Researcher: The target is the RNA polymerase III subunit RPC82-related helix-turn-helix domain-containing protein from Candidatus Bathyarchaeota archaeon.

Target sequence: MEQLKKITNMDKVTLALLLEEGKARISDIQFHVTLSRRQIRSALTTLVHQEMVIYETSTANYMLI

Starting nanobody: EVQLVESGGGLVQPGGSLTLSCAASGFTFSDALVAWYRQAPGKKRELVAFIKEDGDTGYMDSVKGRFTISRDNAKNSVYLQMNSLRAEDTAVYYCAAVNRGLPVHSWGQGTLVTVSS

Predicted structure:
């Protein structure tokens, strides 16, 4: 009857970006979540593809649009 | 145009209660992850509580049992009921939302809560 509802990795990364005021490196996000760097990168890649996040190569920051 | 507006902040004595509101326009909260954050002077912003589109919630440990987050889809609003307030709850409170049905995210401007004798 009860089903475990899990916050998705994209949700976790989004909440971490919001906590970092919309801009963070993977290492900053990793401080807030219990995800591997690979999992964080995968979630960020999806967010960039969906045009919810942009990546700034000069600083390695991901930014919420 | 997407907007989030926080309200309900104010001055309250320790042990008191406040209800914060986050009202959205320009998108529908029913498909959104909505979160409350707070930032005390000189401190980093921290996650307080969140509510998922299916109603699942989460709270930081220091507010569990005292704060309740809820959603009213008919009013396109999310609320943070804060009870048994303490001096350490003094902060600017912000709501934020991410809508997964559309590529839309927003922050509010914040509402100040001061808990002082």
């Amino acid at each position: 009857m009860e089903q475990l509802k899990k916050i998705t990795n994209m949700d976790k990364v989004t909440l971490a970006l919001l906590l970092e005021e919309g801009k963070a490196r993977i290492s900053d996000i990793q401080f807030h979540v219990t995800l591997s760097r690979r999992q964080i990168r995968s979630a960020l890649t999806t967010l960039v593809h969906q045009e919810m996040v942009i990546y700034e190569t000069s600083t390695a920051n991901y930014m919420l649009i | 145009e997407v907007q989030l507006v926080e309200s309900g902040g104010g001055l309250v004595q320790p042990g008191g209660s406040l209800t914060l509101s986050c009202a959205a326009s320009g998108f529908t909260f029913s498909d959104a992850l909505v979160a409350w954050y707070r930032q005390a002077p000189g401190k980093k912003r921290e996650l307080v509580a969140f509510i998922k589109e299916d109603g699942d919630t989460g709270y930081m440990d220091s507010v569990k049992g005292r704060f309740t987050i809820s959603r009213d889809n008919a009013k396109n609003s999310v609320y943070l009921q804060m009870n048994s307030l303490r001096a350490e709850d003094t902060a600017v409170y912000y709501c934020a939302a991410v809508n997964r049905g559309l590529p839309v995210h927003s922050w509010g401007q914040g509402t100040l809560v001061t808990v002082s004798s």

Modeller: All the structures and binding changes here are computed predictions rather than measurements.

Researcher: Numbering sequentially along each chain, the first variant puts asparagine in place of the binder's Asp56, a CDR2 residue with no lasting target contact. What happens?

Modeller: Predicted affinity is about level, so the starting design remains the parent, the design each variant is built on and compared with. Asn56 only grazes target Lys5, suggesting that the charge here matters little.

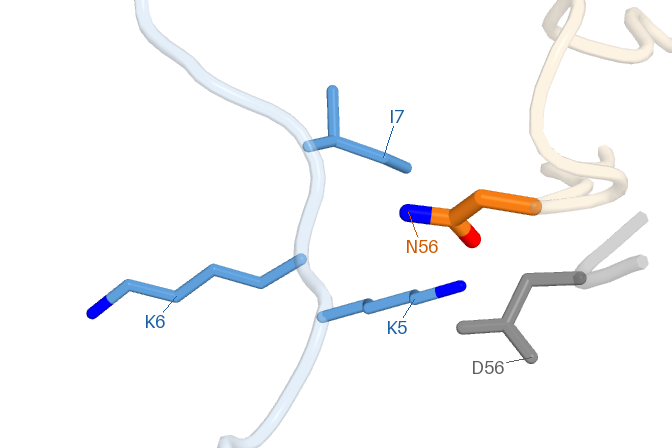
Asparagine in place of Asp56 near target Lys5, Lys6 and Ile7, with the old side chain gray, the new one orange and target residues blue. Throughout, dashed lines are the polar contacts of just the one model drawn; some don't hold up in repeat predictions, and the text doesn't count them.

Researcher: Next come arginine in place of Leu33 in CDR1, and valine in place of both Asn99 and His105 in CDR3. What do those residues touch?

Modeller: Leu33 rests against target Asp11 and Leu15, and Asn99 brushes target Met52. His105 meets target Leu64 and hydrogen-bonds to the backbone of target Ile65. The combination is expected to hurt, and yields no reliable pose. No single substitution can be blamed.

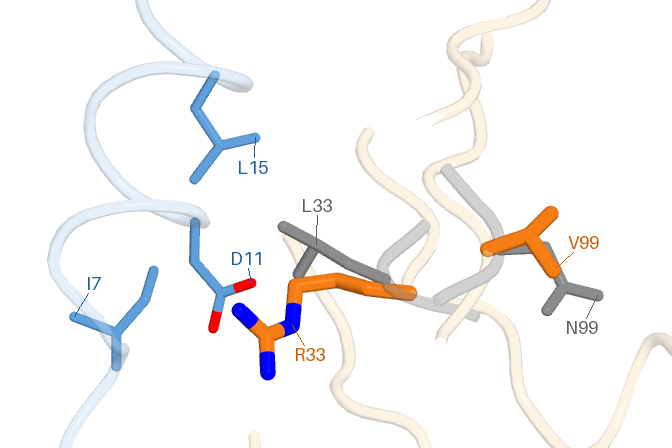
Arginine in place of Leu33 and valine in place of Asn99, overlaid on the parent's pose with target Ile7, Asp11 and Leu15.

Researcher: What about tyrosine in place of Lys52, in CDR2?

Modeller: That lysine forms a salt bridge with target Asp11 and a hydrogen bond to the backbone of target Lys6. Predicted affinity falls with tyrosine. The pose is uncertain, but losing the positive charge is a likely cause.

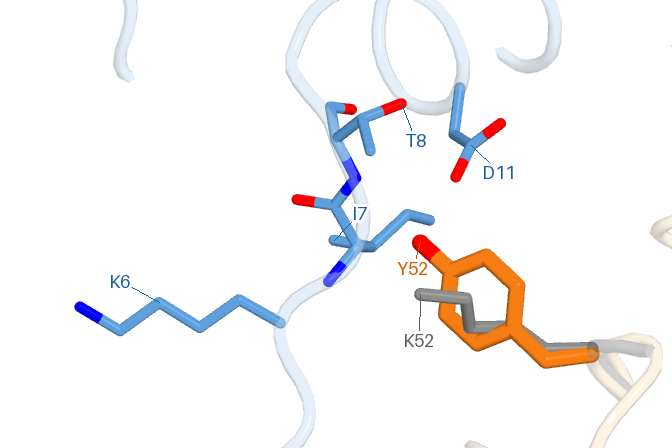
Tyrosine in place of Lys52, overlaid on the parent's pose with target Lys6, Ile7, Thr8 and Asp11.

Researcher: And aspartate in place of that same salt-bridging Lys52?

Modeller: This is also expected to hurt, with no dependable pose. A negative side chain would probably repel target Asp11.

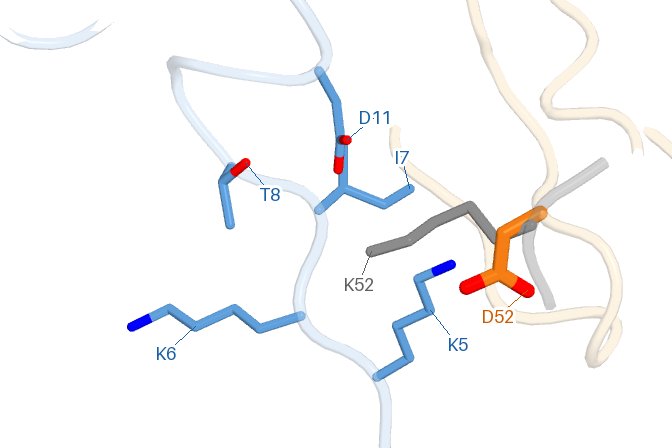
Aspartate in place of Lys52, with target Lys6, Ile7 and Asp11.

Researcher: How does proline fare in place of Leu33, which lies against target Asp11 and Leu15?

Modeller: Predicted affinity falls, and the binder cannot be placed confidently. Proline has less reach and restricts the backbone, either of which could disturb the fit against the target helix.

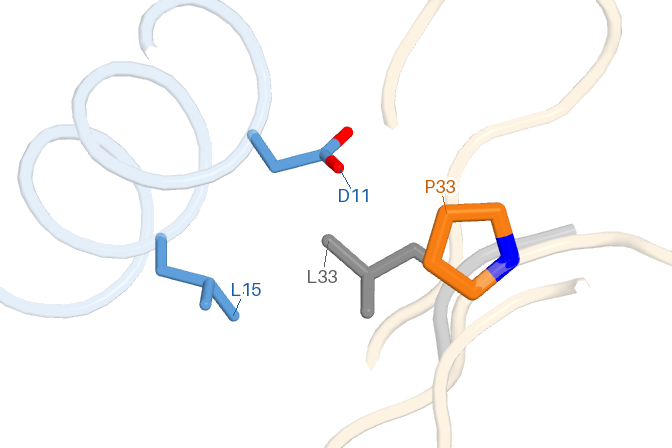
Proline in place of Leu33, overlaid on the parent's pose with target Asp11 and Leu15.

Researcher: Take tryptophan in place of His105, which contacts target Leu64 and the Ile65 backbone.

Modeller: Predicted affinity rises, and this becomes the parent. Trp105 spreads over target Leu18, Glu21, Gly22 and Leu64, hydrogen-bonding to the backbone of Leu64, while binder Trp107 gains contact with target Leu19. The larger ring probably fills the space between the target's helix and strand better.

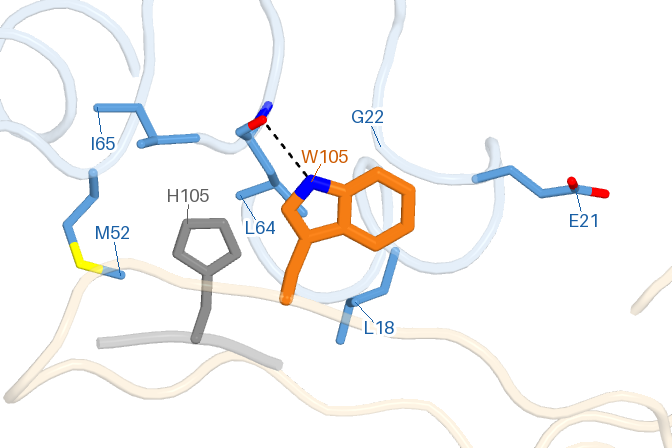
Tryptophan in place of His105, with target Leu18, Glu21, Gly22 and Leu64.

Researcher: What does tyrosine do in place of Leu33, which now sits against target Thr14 and Leu15?

Modeller: It is expected to hurt badly, and no trustworthy pose emerges. The ring may be too bulky. Together with proline, it suggests that leucine's size and shape suit this spot.

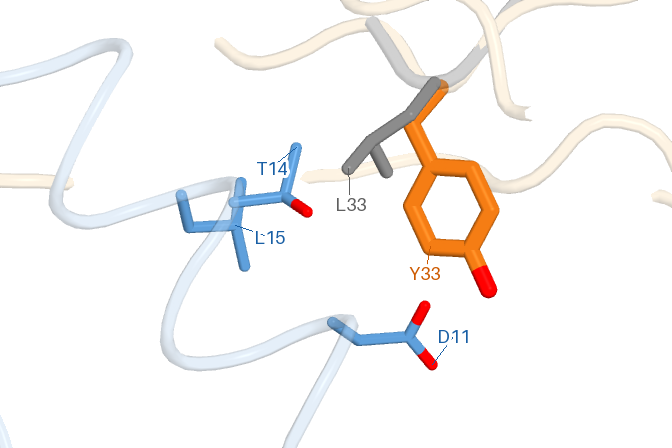
Tyrosine in place of Leu33, overlaid on the parent's pose with target Asp11, Thr14 and Leu15.

Researcher: And methionine in place of Pro103, a CDR3 residue resting on target Ile65?

Modeller: Predicted affinity falls. Methionine keeps that contact, and binder Trp107 gains a hydrogen bond to the target's Leu18 backbone, but Trp105 loses its bond to target Leu64. Proline's rigidity may help position the loop.

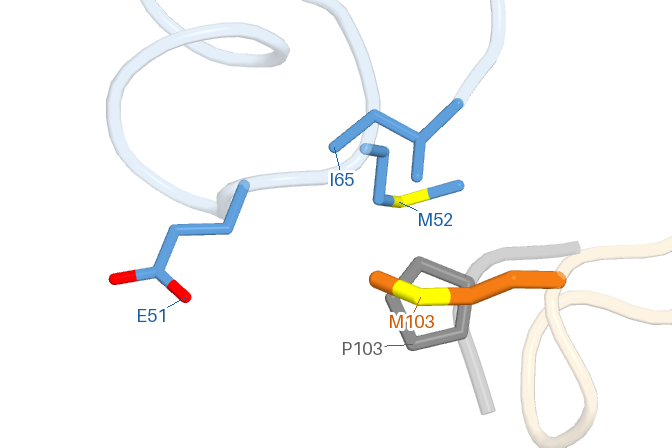
Methionine in place of Pro103, with target Glu51, Met52 and Ile65.

Researcher: Further along CDR3, what about leucine in place of Ser106, which just brushes target Leu18?

Modeller: That is expected to hurt. The leucine finds no stable contact, so it probably adds hydrophobic surface without burying it. Binder Trp107 again bonds to the target's Leu18 backbone, but framework Arg45 loses its salt bridge with target Glu21.

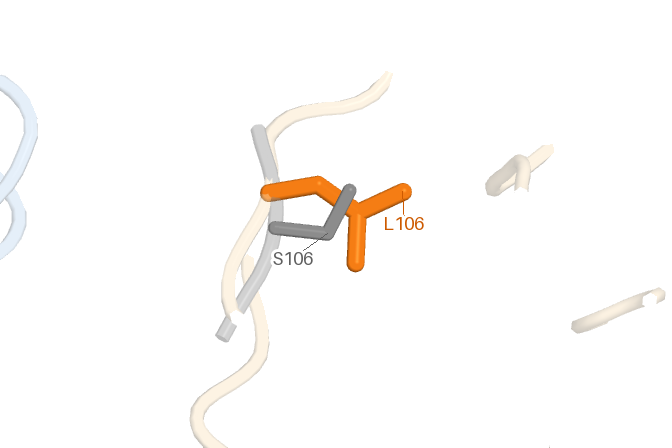
Leucine in place of Ser106, with no target residue near enough to draw.

Researcher: Consider tyrosine in place of Trp105, which covers target Leu18, Glu21, Gly22 and Leu64 and bonds to the Leu64 backbone.

Modeller: Predicted affinity falls. Tyr105 lies against target Leu18 and Glu21 and hydrogen-bonds to the backbones of Glu21 and Gly22, but lets go of Leu64. Other contacts shift too: binder Gly101 and Pro103 pick up target Ile65 and Leu64 respectively, while Trp107 trades target Leu18 for Glu21. A single ring seems less able to span this site.

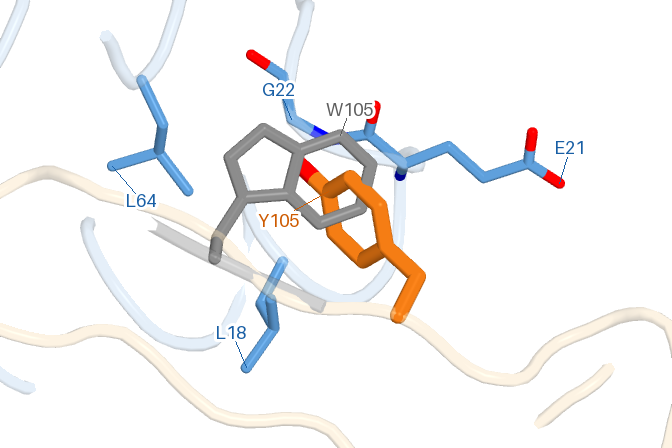
Tyrosine in place of Trp105, with the parent overlaid on the new pose beside target Leu18, Glu21, Gly22 and Leu64.

Researcher: Next is serine in place of Val104, a CDR3 residue that grazes target Ile65.

Modeller: Predicted affinity rises sharply, making this the new parent. Ser104 still only grazes Ile65. Binder Trp107 gains the hydrogen bond to target Leu18, but that also appears in two losing variants, so contacts do not explain the gain. A small polar residue may suit this part of the loop better.

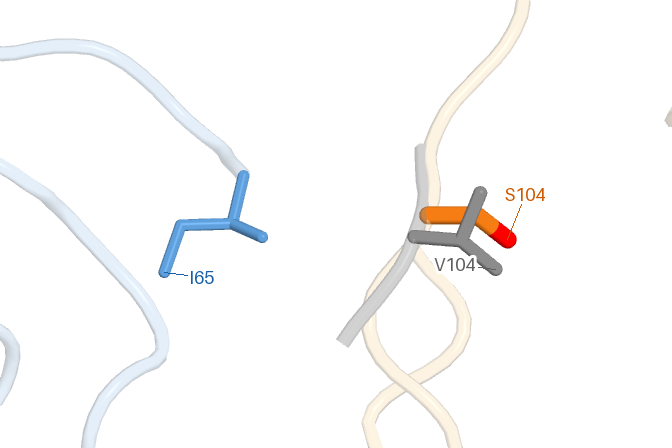
Serine in place of Val104, with target Ile65.

Researcher: One variant combines serine in place of Asp56, valine in place of Gly101 and asparagine in place of Leu102. None of the old residues holds a steady target contact. How does it fare?

Modeller: The set is expected to help, and all three carry forward. Ser56 lightly touches target Lys6 and Ile7, the two CDR3 residues still make no lasting contact, and binder Arg45 gains packing against target Leu19. The benefit cannot be assigned to any one substitution.

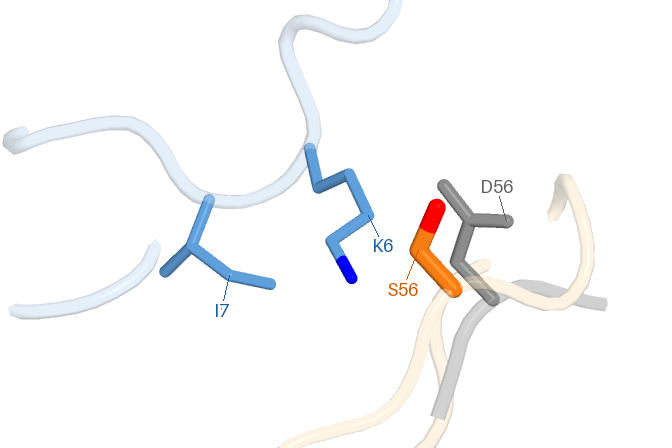
Serine in place of Asp56, with target Lys6 and Ile7.

Researcher: What about leucine in place of Pro103, which in this parent rests on target Met52 and Ile65?

Modeller: Predicted affinity falls steeply. Leu103 meets target Glu51 and Met52 but leaves Ile65, and Trp105 loses its hydrogen bond to target Leu64. Methionine costs the same bond, which supports the idea that proline holds the loop in shape for the tryptophan.

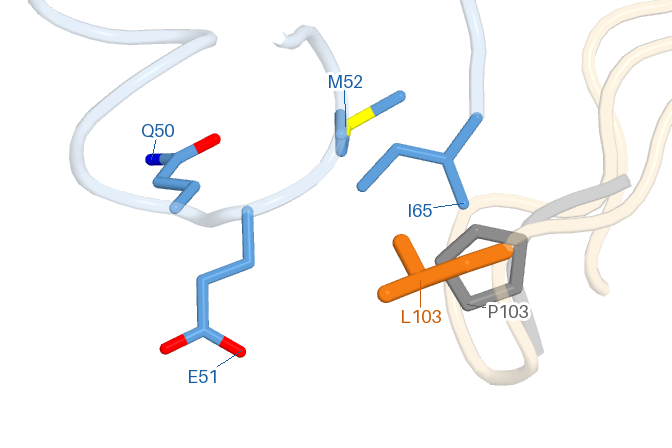
Leucine in place of Pro103, with target Glu51, Met52 and Ile65.

Researcher: In CDR2, Phe50 lies against target Ile7 and Leu15. What happens with isoleucine in its place?

Modeller: It is expected to hurt a great deal. Ile50 touches the same residues, yet binder Tyr37 loses target Leu18 and Arg45 loses its salt bridge with target Glu21. The broad, flat ring may seat the neighbouring framework better than a smaller, branched side chain does.

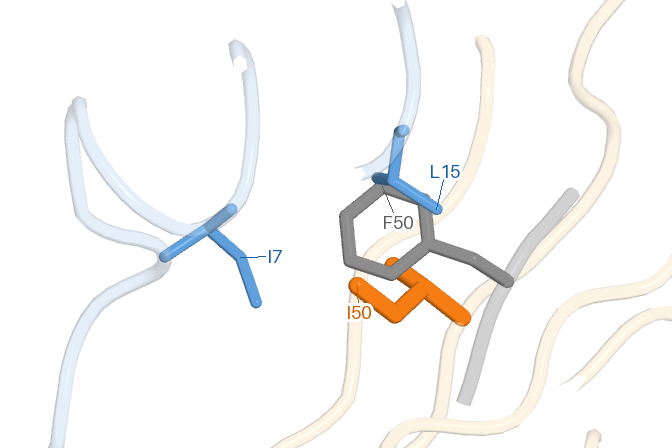
Isoleucine in place of Phe50, with target Ile7 and Leu15.

Researcher: And glutamate in place of Val98, a CDR3 residue against target Thr14 and Leu18?

Modeller: There is a large fall in predicted affinity. The binder takes a different pose, in which Glu98 has no stable target contact. Burying a charge against this largely nonpolar face of the helix is probably too costly.

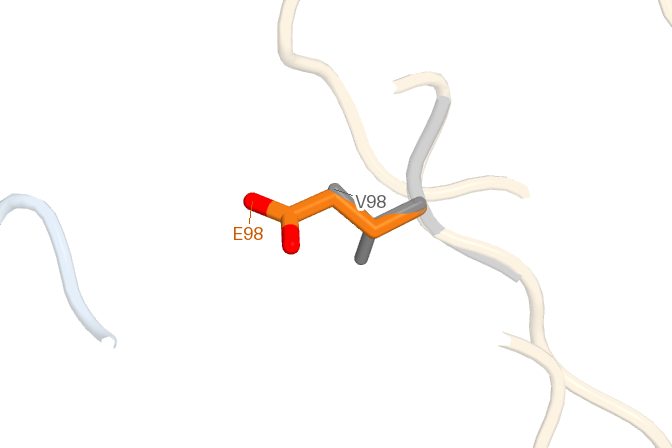
Glutamate in place of Val98, with the parent overlaid on the new pose and no target residue near enough to draw.

Researcher: Beside it, what does aspartate do in place of Ala97, which only skims target Leu18?

Modeller: That is expected to hurt severely, and the pose is unresolved. So slight a contact does not account for the loss. This position usually faces into a nanobody's fold, so a charge could disturb the base of CDR3.

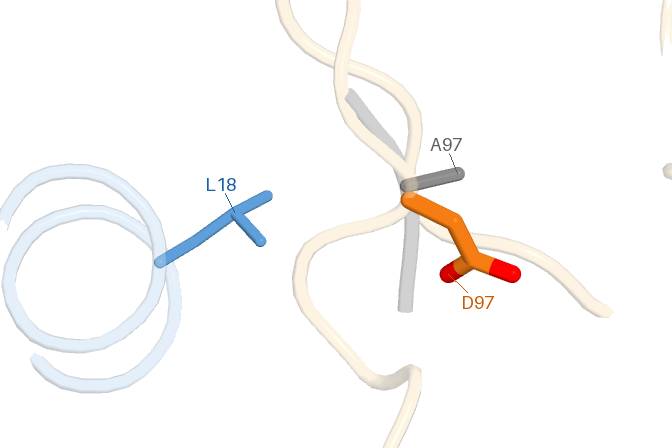
Aspartate in place of Ala97, overlaid on the parent's pose with target Leu18.

Researcher: How about phenylalanine in place of Asn99, which brushes target Met52?

Modeller: Predicted affinity falls a long way. Phe99 still only brushes Met52, and two salt bridges disappear: binder Arg45 with target Glu21, and binder Arg100 with target Asp11. The bulky ring may reshape the loop without adding useful packing.

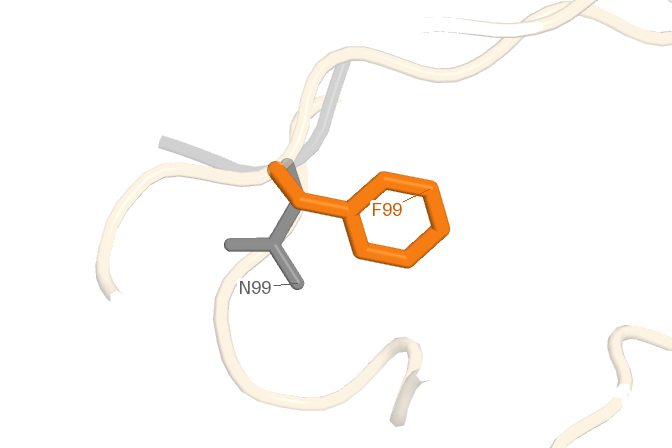
Phenylalanine in place of Asn99, with no target residue near enough to draw.

Researcher: Take leucine in place of Phe50, the ring against target Ile7 and Leu15.

Modeller: This is expected to hurt, though less than isoleucine. Leu50 keeps both contacts, but binder Arg45 again loses its salt bridge with target Glu21. Being hydrophobic is apparently not enough at this position.

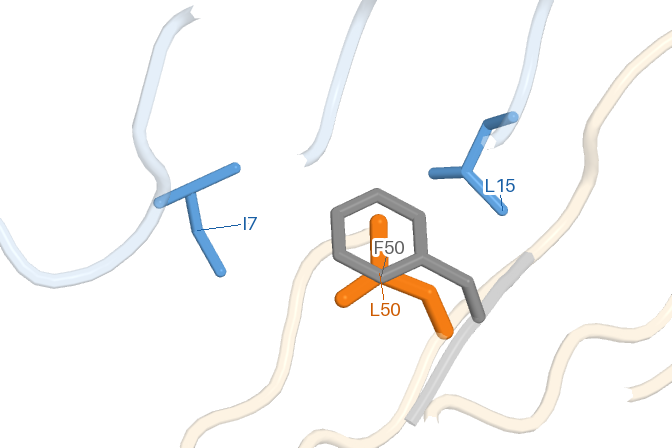
Leucine in place of Phe50, with target Ile7 and Leu15.

Researcher: And histidine in place of Trp105, which still spans target Leu18, Glu21, Gly22 and Leu64?

Modeller: Predicted affinity falls. His105 keeps target Leu18 and Leu64 and hydrogen-bonds to the Ile65 backbone, but gives up Glu21 and Gly22. Binder Trp107 also loses its bond to target Leu18 and its contact with Leu19. As with tyrosine, new hydrogen bonds do not seem to make up for the smaller ring.

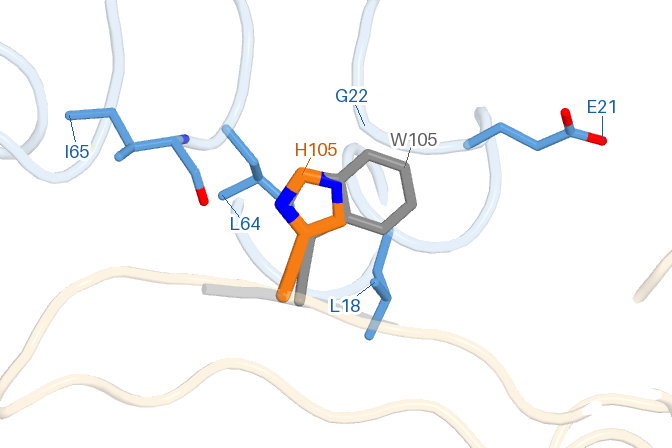
Histidine in place of Trp105, with target Leu18, Glu21, Gly22, Leu64 and Ile65.

Researcher: Which design ranks highest overall?

Modeller: The one carrying Ser56, Val101, Asn102, Ser104 and Trp105. Its predicted affinity is far above the starting design's, and its interface is confidently modelled.

Final sequence: EVQLVESGGGLVQPGGSLTLSCAASGFTFSDALVAWYRQAPGKKRELVAFIKEDGSTGYMDSVKGRFTISRDNAKNSVYLQMNSLRAEDTAVYYCAAVNRVNPSWSWGQGTLVTVSS

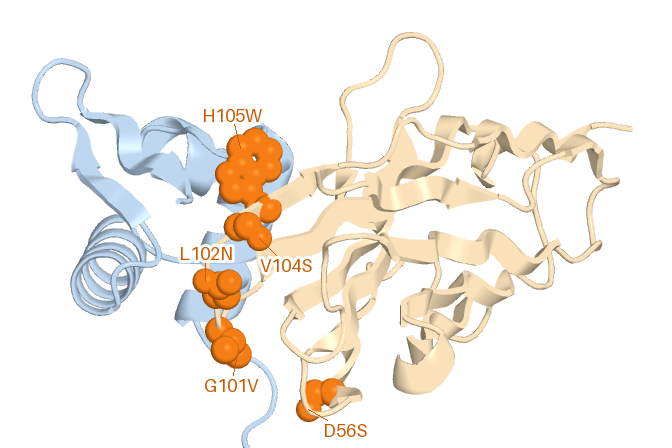
The whole final complex, with the target pale blue, the binder pale orange and the side chains that differ from the start as orange spheres.

Researcher: So what does this target want from a binder?

Modeller: The predictions favor close nonpolar packing along the target helix bearing Thr14, Leu15, Leu18 and Leu19. The binder supplies it with aliphatic Leu33, Leu47, Ala96 and Val98, and aromatic Tyr37, Phe50 and Trp107. At 105, tryptophan's large ring is preferred for reaching from that helix to target Leu64. Positive side chains meet the target's acids, with Lys52 and Arg100 at target Asp11 and Arg45 at target Glu21. Within CDR3, the predictions favor rigid proline at 103 and small, polar serine at 104.

They disfavor acids at 52, 97 and 98, tyrosine at 33 or 52, proline at 33, aliphatic replacements at 50 and smaller rings at 105. Larger hydrophobic residues at 99, 103 and 106 are also expected to hurt, even where the original residue hardly meets the target.